Designing an antibody against a bacterial biofilm growth-associated repressor

A surface rich in arginine and lysine poses a double problem: its charges need polar partners once water is displaced, while the hydrocarbon stems carrying them need something to rest against. This site on the bacterial biofilm growth-associated repressor spread such residues over an N-terminal tail and neighbouring helices. All structures and outcomes here were computed, and none comes from a binding measurement.

The target sequence was: MTRPSSVRKARTQVLKAMAHPSRLLILETLAEGERCVCDLQKLVGSDLSTVSKHLSLMRRAGLLEDRRQGLQVFYRLRVPCVMSFFACVDAVRDEGPPVQLVVSRRRA

The starting antibody Fv was: VH: QVQLQESGAGLVKPSETLSLTCGVAGGSISEHPSSWIRQPPGKGLEWIGEIYPSGETYYNPSLKSRVTISVDTSKSQFSLKLSSVTAADTAVYYCARGEYIDESDTELLYWGQGTLVTVSS VL: DIQMTQSPSILSASVGDRVTITCRASQSIRMNLAWYQQKPGKAPTLVIYDIDKLLSGVPSRFSGTESGTEFTLTISSLQPDDFATYYCQQDSYTSDTFGQGTKLEIK

Predicted structure:
Amino acid sequence: MTRPSSVRKARTQVLKAMAHPSRLLILETLAEGERCVCDLQKLVGSDLSTVSKHLSLMRRAGLLEDRRQGLQVFYRLRVPCVMSFFACVDAVRDEGPPVQLVVSRRRA
Amino acid sequence: QVQLQESGAGLVKPSETLSLTCGVAGGSISEHPSSWIRQPPGKGLEWIGEIYPSGETYYNPSLKSRVTISVDTSKSQFSLKLSSVTAADTAVYYCARGEYIDESDTELLYWGQGTLVTVSS
Amino acid sequence: DIQMTQSPSILSASVGDRVTITCRASQSIRMNLAWYQQKPGKAPTLVIYDIDKLLSGVPSRFSGTESGTEFTLTISSLQPDDFATYYCQQDSYTSDTFGQGTKLEIK
């Protein structure tokens, strides 16, 4: 169905889209609910063109969706499950117990 | 550095099979998809299909019933067979190779010169 | 089955002009959009990949943008070497699809 190079390309595009402190902050905020671009600009503390580039990059990768309402643009997180991935990332730096996989496996 | 070259008969009779080979020099094909694209004279590009080193193939749905792409990684070659040809299959045929431009992006970066195949009695 | 509709079919322009070429996808292809340039009698060459990334060696007068499923190639100041046919291409899933092409010719 899906070509092998397309699968790895899609994964890498998503991972690269998250790889920035401002974009991680935006993702965490949007996990709590939809926000307008003006609120996200205040959150990040960067000029509008910089925030818009961050948002566009994440939207193109499929992480975010936008909608227009009058003169305002709102963004929402399309894939809230990405927060579970961040828990795994945090565990790499923590020396606590290993993070258990979500899916149970039967030994063959 | 990587160079591709199409070869095969330039004239094919209707109802017969068009057969082309692409040789790849200056690189291995064992880690890259290998593609065929054609262009009828004066018209646009049409993707025919591709093959992975694993042997998995992906074809243009409009051509799928007539197309076979194969690879011989030991010879750094891959080939195209298009059966039951008609005049509509007259085109310049290009081979191309997917290449990583950065660590993740595979695009058709290397193309052969193209070879005209004419279907005529 | 993803269709790429390219416009215009032919674009006449002069050296120094700003030109734009548009390609519309029949469904979302995310960032899987490339632009190729083809000169007569030669194979296509990649210009832009992932919507707006210029291949190394491509002049900065070339740029790409998008709005949803509509993609635009822009040449900000047309040079003699830029007269060619341009194709968009999607490669997102199970197949590649090219647009019909835009011939950019001298006015």

Antibody residues are marked HC (heavy chain) or LC (light chain) and numbered sequentially along each chain; unmarked residues belong to the target. Initially, HC Glu50 and LC Asp96 formed salt bridges with Arg3, HC Glu107, LC Asp50 and LC Asp91 with Lys9, and LC Asp52 and LC Glu66 with Arg60.

The first candidate was LC R30G/T94Y/S95T. LC Arg30 had rested against Gly62, near the like-charged Arg78, LC Thr94 had touched Met1, and the LC Ser95 backbone had hydrogen-bonded to Arg3. The modelled interaction got weaker. No reliable binding arrangement emerged, so the loss could not be assigned to any one change.

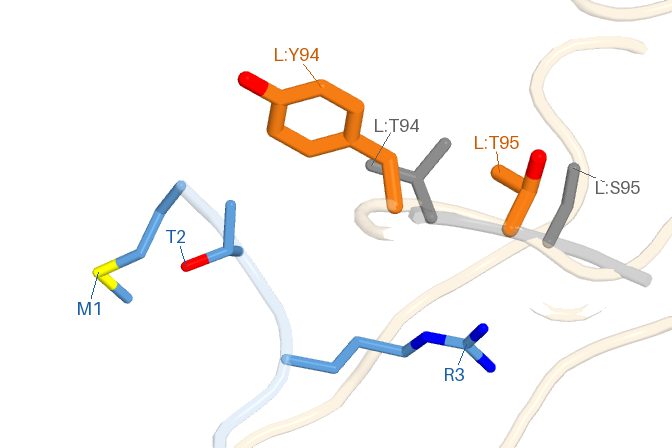
LC T94Y/S95T is shown near Met1, Thr2 and Arg3, with old side chains gray, new ones orange and target residues blue. Each close-up shows one of several predicted models, with close polar atoms joined by dashes; the text follows the consensus of the predictions, so the two can differ.

LC I51T altered a CDR-L2 residue lying against Arg60. It was predicted to be deleterious. The complex could not be placed with confidence, but the smaller, more polar threonine may have covered the arginine's stem less well.

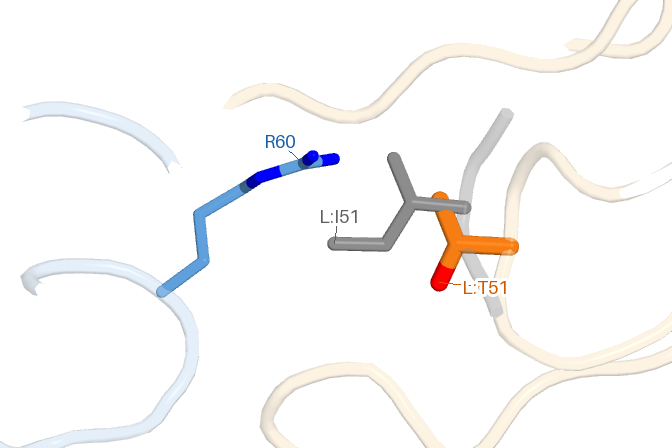
LC I51T is shown beside Arg60.

HC Y58H/T106R came with LC M31D. HC Tyr58 had contacted Arg3 and Pro4, HC Thr106 had grazed Ser5 and Lys9, and LC Met31 had nestled among Gln13, Arg60 and Ala61. The set was expected to reduce affinity. Its geometry was uncertain; lost hydrophobic packing and added positive charge near Lys9 were both plausible causes.

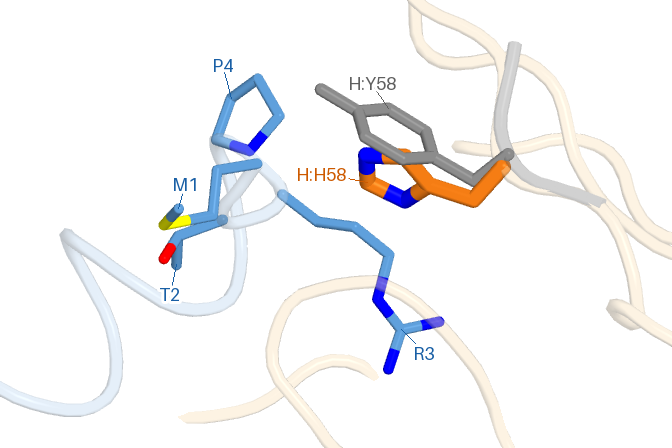
HC Y58H is overlaid on the earlier design's pose, beside Met1 through Pro4.

LC N32Q lengthened a CDR-L1 amide that hydrogen-bonded to Gln13. This was predicted to be damaging. No dependable structure resulted, though an extra methylene could have pushed the amide out of register with its partner.

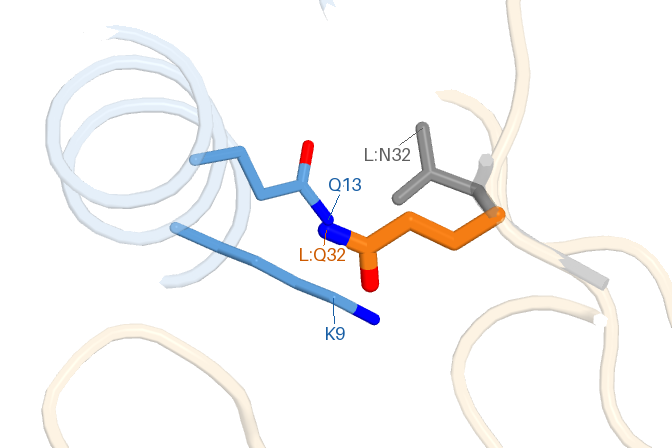
LC N32Q is overlaid on the earlier design's pose, near Lys9 and Gln13.

LC S95K replaced the CDR-L3 serine whose backbone bonded to Arg3. A weaker modelled interaction followed. The binding mode was unresolved, but a long cation may have crowded or repelled that arginine.

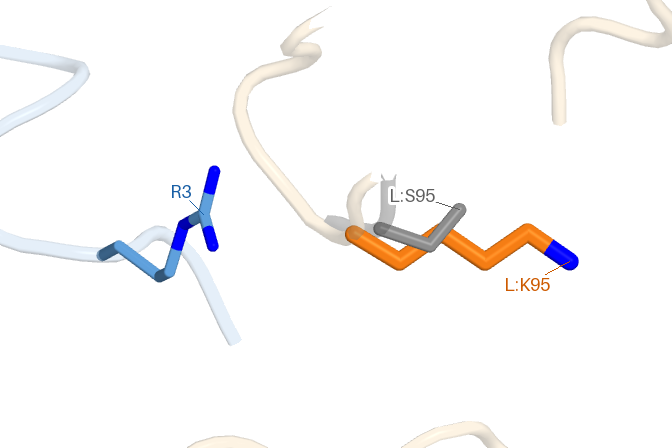
LC S95K is shown with Arg3.

LC T94Y, now alone, enlarged the residue touching Met1. The prediction was neutral, and the starting design remained the current lead. The tyrosine leaned on Thr2 instead, apparently an even trade. This suggested that the first candidate had suffered from its other changes, or from the combination.

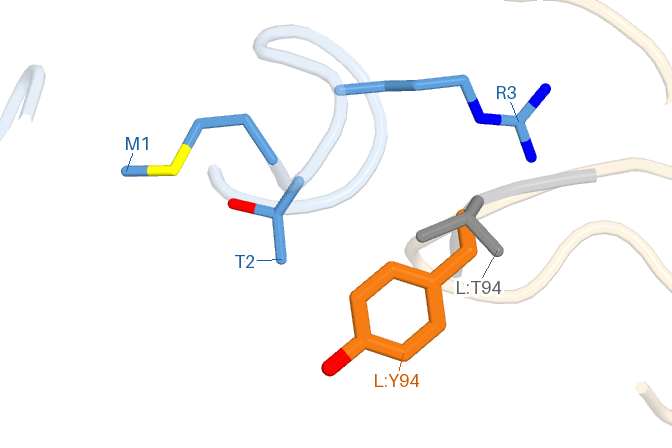
LC T94Y is shown with Met1, Thr2 and Arg3.

HC Y58R exchanged the CDR-H2 ring against Arg3 and Pro4 for a flexible cation. Affinity was expected to fall. Without a trustworthy structure, lost ring packing and repulsion from Arg3 remained reasonable guesses.

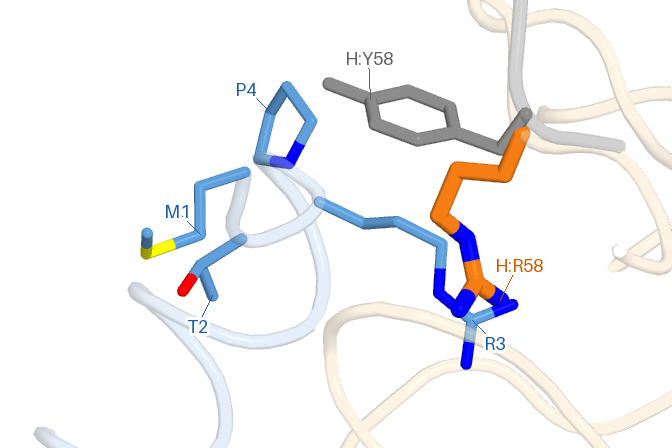
HC Y58R is overlaid on the earlier design's pose, beside Met1 through Pro4.

HC Y58W put a larger ring in the same spot by Arg3 and Pro4. The modelled interaction got stronger, making this the current lead. Tryptophan spanned Met1, Thr2, Arg3 and Pro4, and HC Glu56 gained contact with Pro4. The broad indole probably gave the target's tail a better platform.

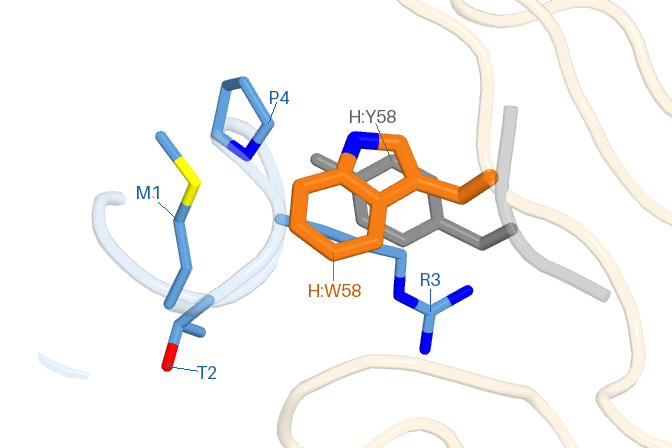
HC Y58W is shown with Met1 through Pro4.

In LC M31N/I51Q/Y93H, the methionine had touched Gln13, Arg60 and Ala61, the isoleucine had met Arg60, and the tyrosine's backbone had bonded to Arg3 and Ser6. The combination was predicted to be severely damaging. It yielded no credible arrangement; replacing both hydrophobic neighbours of Arg60 with amides may have contributed.

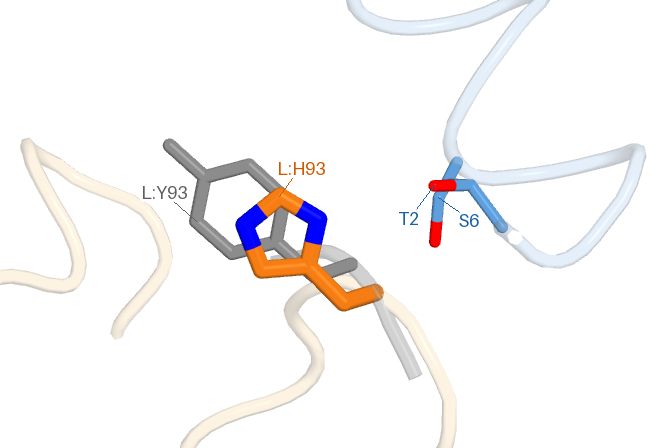
LC Y93H is shown with Thr2 and Ser6.

LC T94M changed a residue that, in the current lead, only brushed Met1 and Arg3. It was expected to reduce affinity. Methionine made the same marginal contacts, which left the loss unexplained.

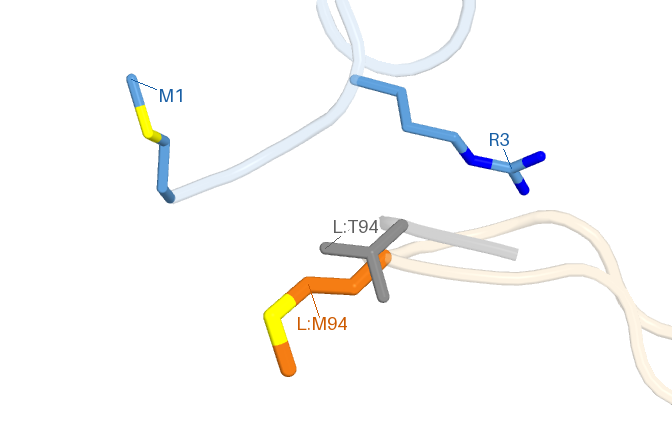
LC T94M is shown with Met1 and Arg3.

HC W58F/D102E was paired with LC Y93P. The tryptophan had covered Met1 through Pro4, while backbone hydrogen bonds had linked HC Asp102 to Lys16 and LC Tyr93 to Arg3 and Ser6. Together the changes were predicted to be deleterious. Phenylalanine reached the same residues, but glutamate scarcely met Lys16, and proline kept only the backbone-to-backbone bond with Arg3. LC Asp91 lost its backbone bonds to Arg3 and Ser6, and HC Glu56 left Pro4. The thinner hydrogen-bond network was a possible cause.

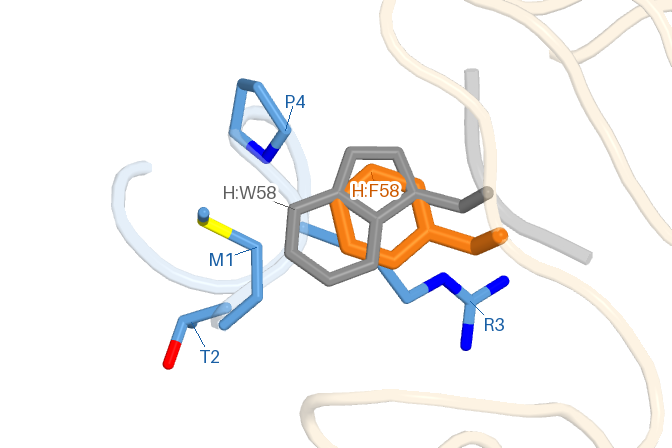
HC W58F is shown with Met1 through Pro4.

HC S104L accompanied LC D91Q/Y93W. HC Ser104 had sat against Thr12, both LC residues had made backbone bonds to Arg3 and Ser6, and LC Asp91 had paired with Lys9. The modelled interaction got much weaker. No convincing complex formed, perhaps because a salt bridge was removed just as bulk was added.

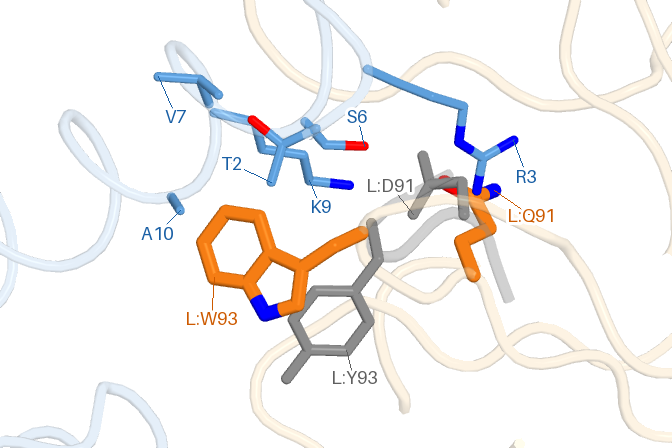
LC D91Q/Y93W is shown with target residues including Arg3, Ser6 and Lys9.

HC G98T added a side chain at a CDR-H3 position with no persistent target contact. Predicted to be beneficial, it joined HC Y58W in the current lead. Threonine made no steady contact either, while HC Asp102 lost its bond to Lys16, HC Ser104 its contact with Thr12, and LC Asp50 its bridge to Lys9. These contacts did not explain the gain, although replacing glycine might have stiffened the loop.

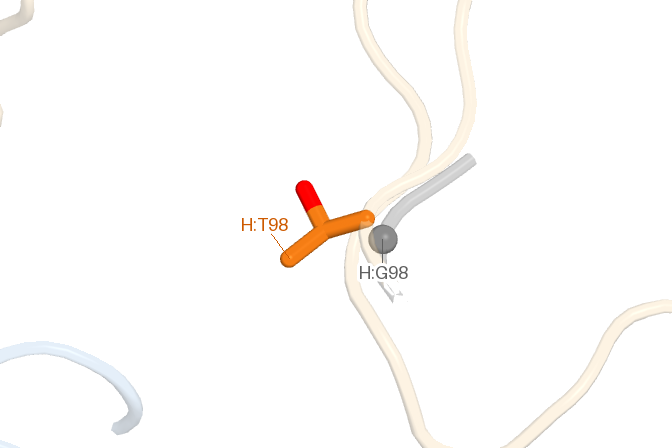
HC G98T is shown, with no target residue near enough to draw.

HC E56F swapped a CDR-H2 acid resting on Pro4 for an aromatic ring. It was expected to reduce affinity sharply. Phenylalanine found no lasting partner. LC Asp91 and LC Tyr93 each lost a backbone bond to Arg3, although the tyrosine now touched Thr2 and Ser6 and HC Asp102 bridged to Lys16. Removing negative charge and loosening the hold on Arg3 may have outweighed those additions.

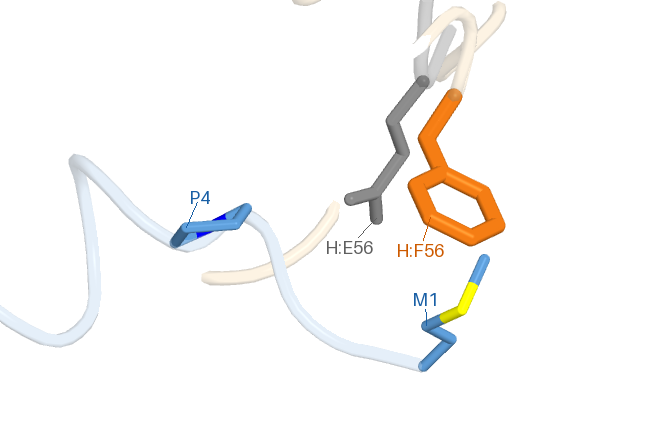
HC E56F is shown with Met1 and Pro4.

HC Y52E/L108M was combined with LC Y93G. HC Tyr52 had lain against Pro4 and Ser5, hydrogen-bonding to the serine's backbone and side chain. HC Leu108 had lacked stable target contact, and the LC Tyr93 backbone had held Arg3. The set was predicted to be advantageous and became the current lead. Glutamate preserved the contacts of HC Tyr52, methionine stayed unengaged, and glycine kept a bond to Arg3 but lost the backbone-to-backbone one. HC Pro33 now met Ser5 and LC Asp50 bonded to Gln13, while HC Glu56 left Pro4. An acid making the same bonds may have suited this basic surface, but no change was tested alone.

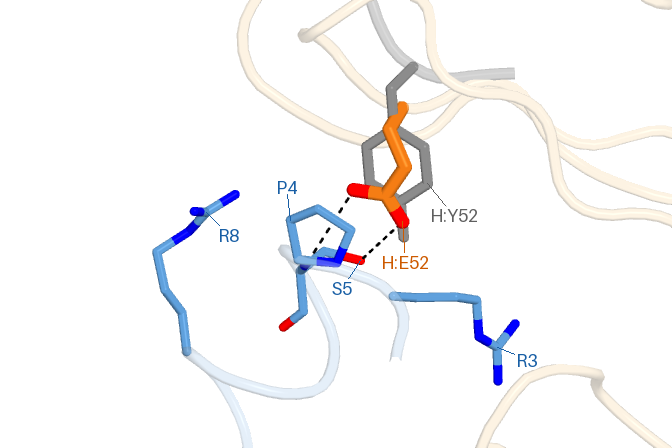
HC Y52E is shown with Arg3, Pro4, Ser5 and Arg8.

The best design overall carried HC Y52E/Y58W/G98T/L108M and LC Y93G. Its modelled interaction was far stronger than the starting one, with moderate confidence in the interface. Its sequence was: VH: QVQLQESGAGLVKPSETLSLTCGVAGGSISEHPSSWIRQPPGKGLEWIGEIEPSGETWYNPSLKSRVTISVDTSKSQFSLKLSSVTAADTAVYYCARTEYIDESDTEMLYWGQGTLVTVSS VL: DIQMTQSPSILSASVGDRVTITCRASQSIRMNLAWYQQKPGKAPTLVIYDIDKLLSGVPSRFSGTESGTEFTLTISSLQPDDFATYYCQQDSGTSDTFGQGTKLEIK

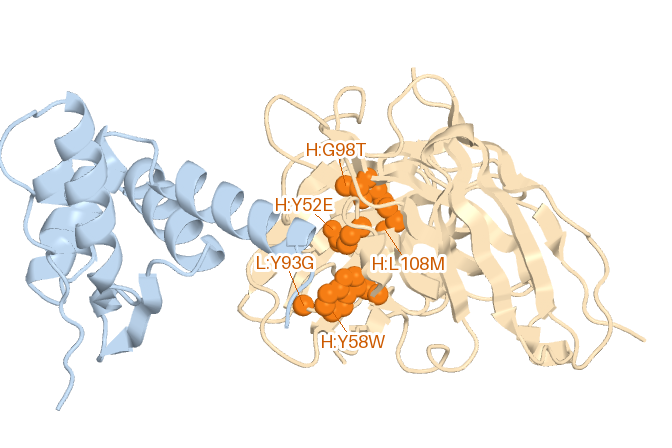
The whole complex is shown with the target pale blue, the binder pale orange and changed side chains as orange spheres.

The predictions favored a binder that met the target's positive charges with acids: HC Glu50 and LC Asp96 at Arg3, HC Glu107 and LC Asp91 at Lys9, HC Asp105 at Lys16, and LC Asp52 and LC Glu66 around Arg60. Along the tail, they favored a broad aromatic at HC position 58, a hydrogen-bonding partner for Ser5 at HC position 52, and a CDR-L3 backbone free to engage Arg3. Hydrophobic LC Met31 and LC Ile51 appeared worth keeping beside Arg60, as did the short amide of LC Asn32 at Gln13, and threonine was preferred to glycine at HC position 98. The predictions argued against new cations near Arg3, polar replacements for the packing around Arg60, and phenylalanine in place of HC Glu56.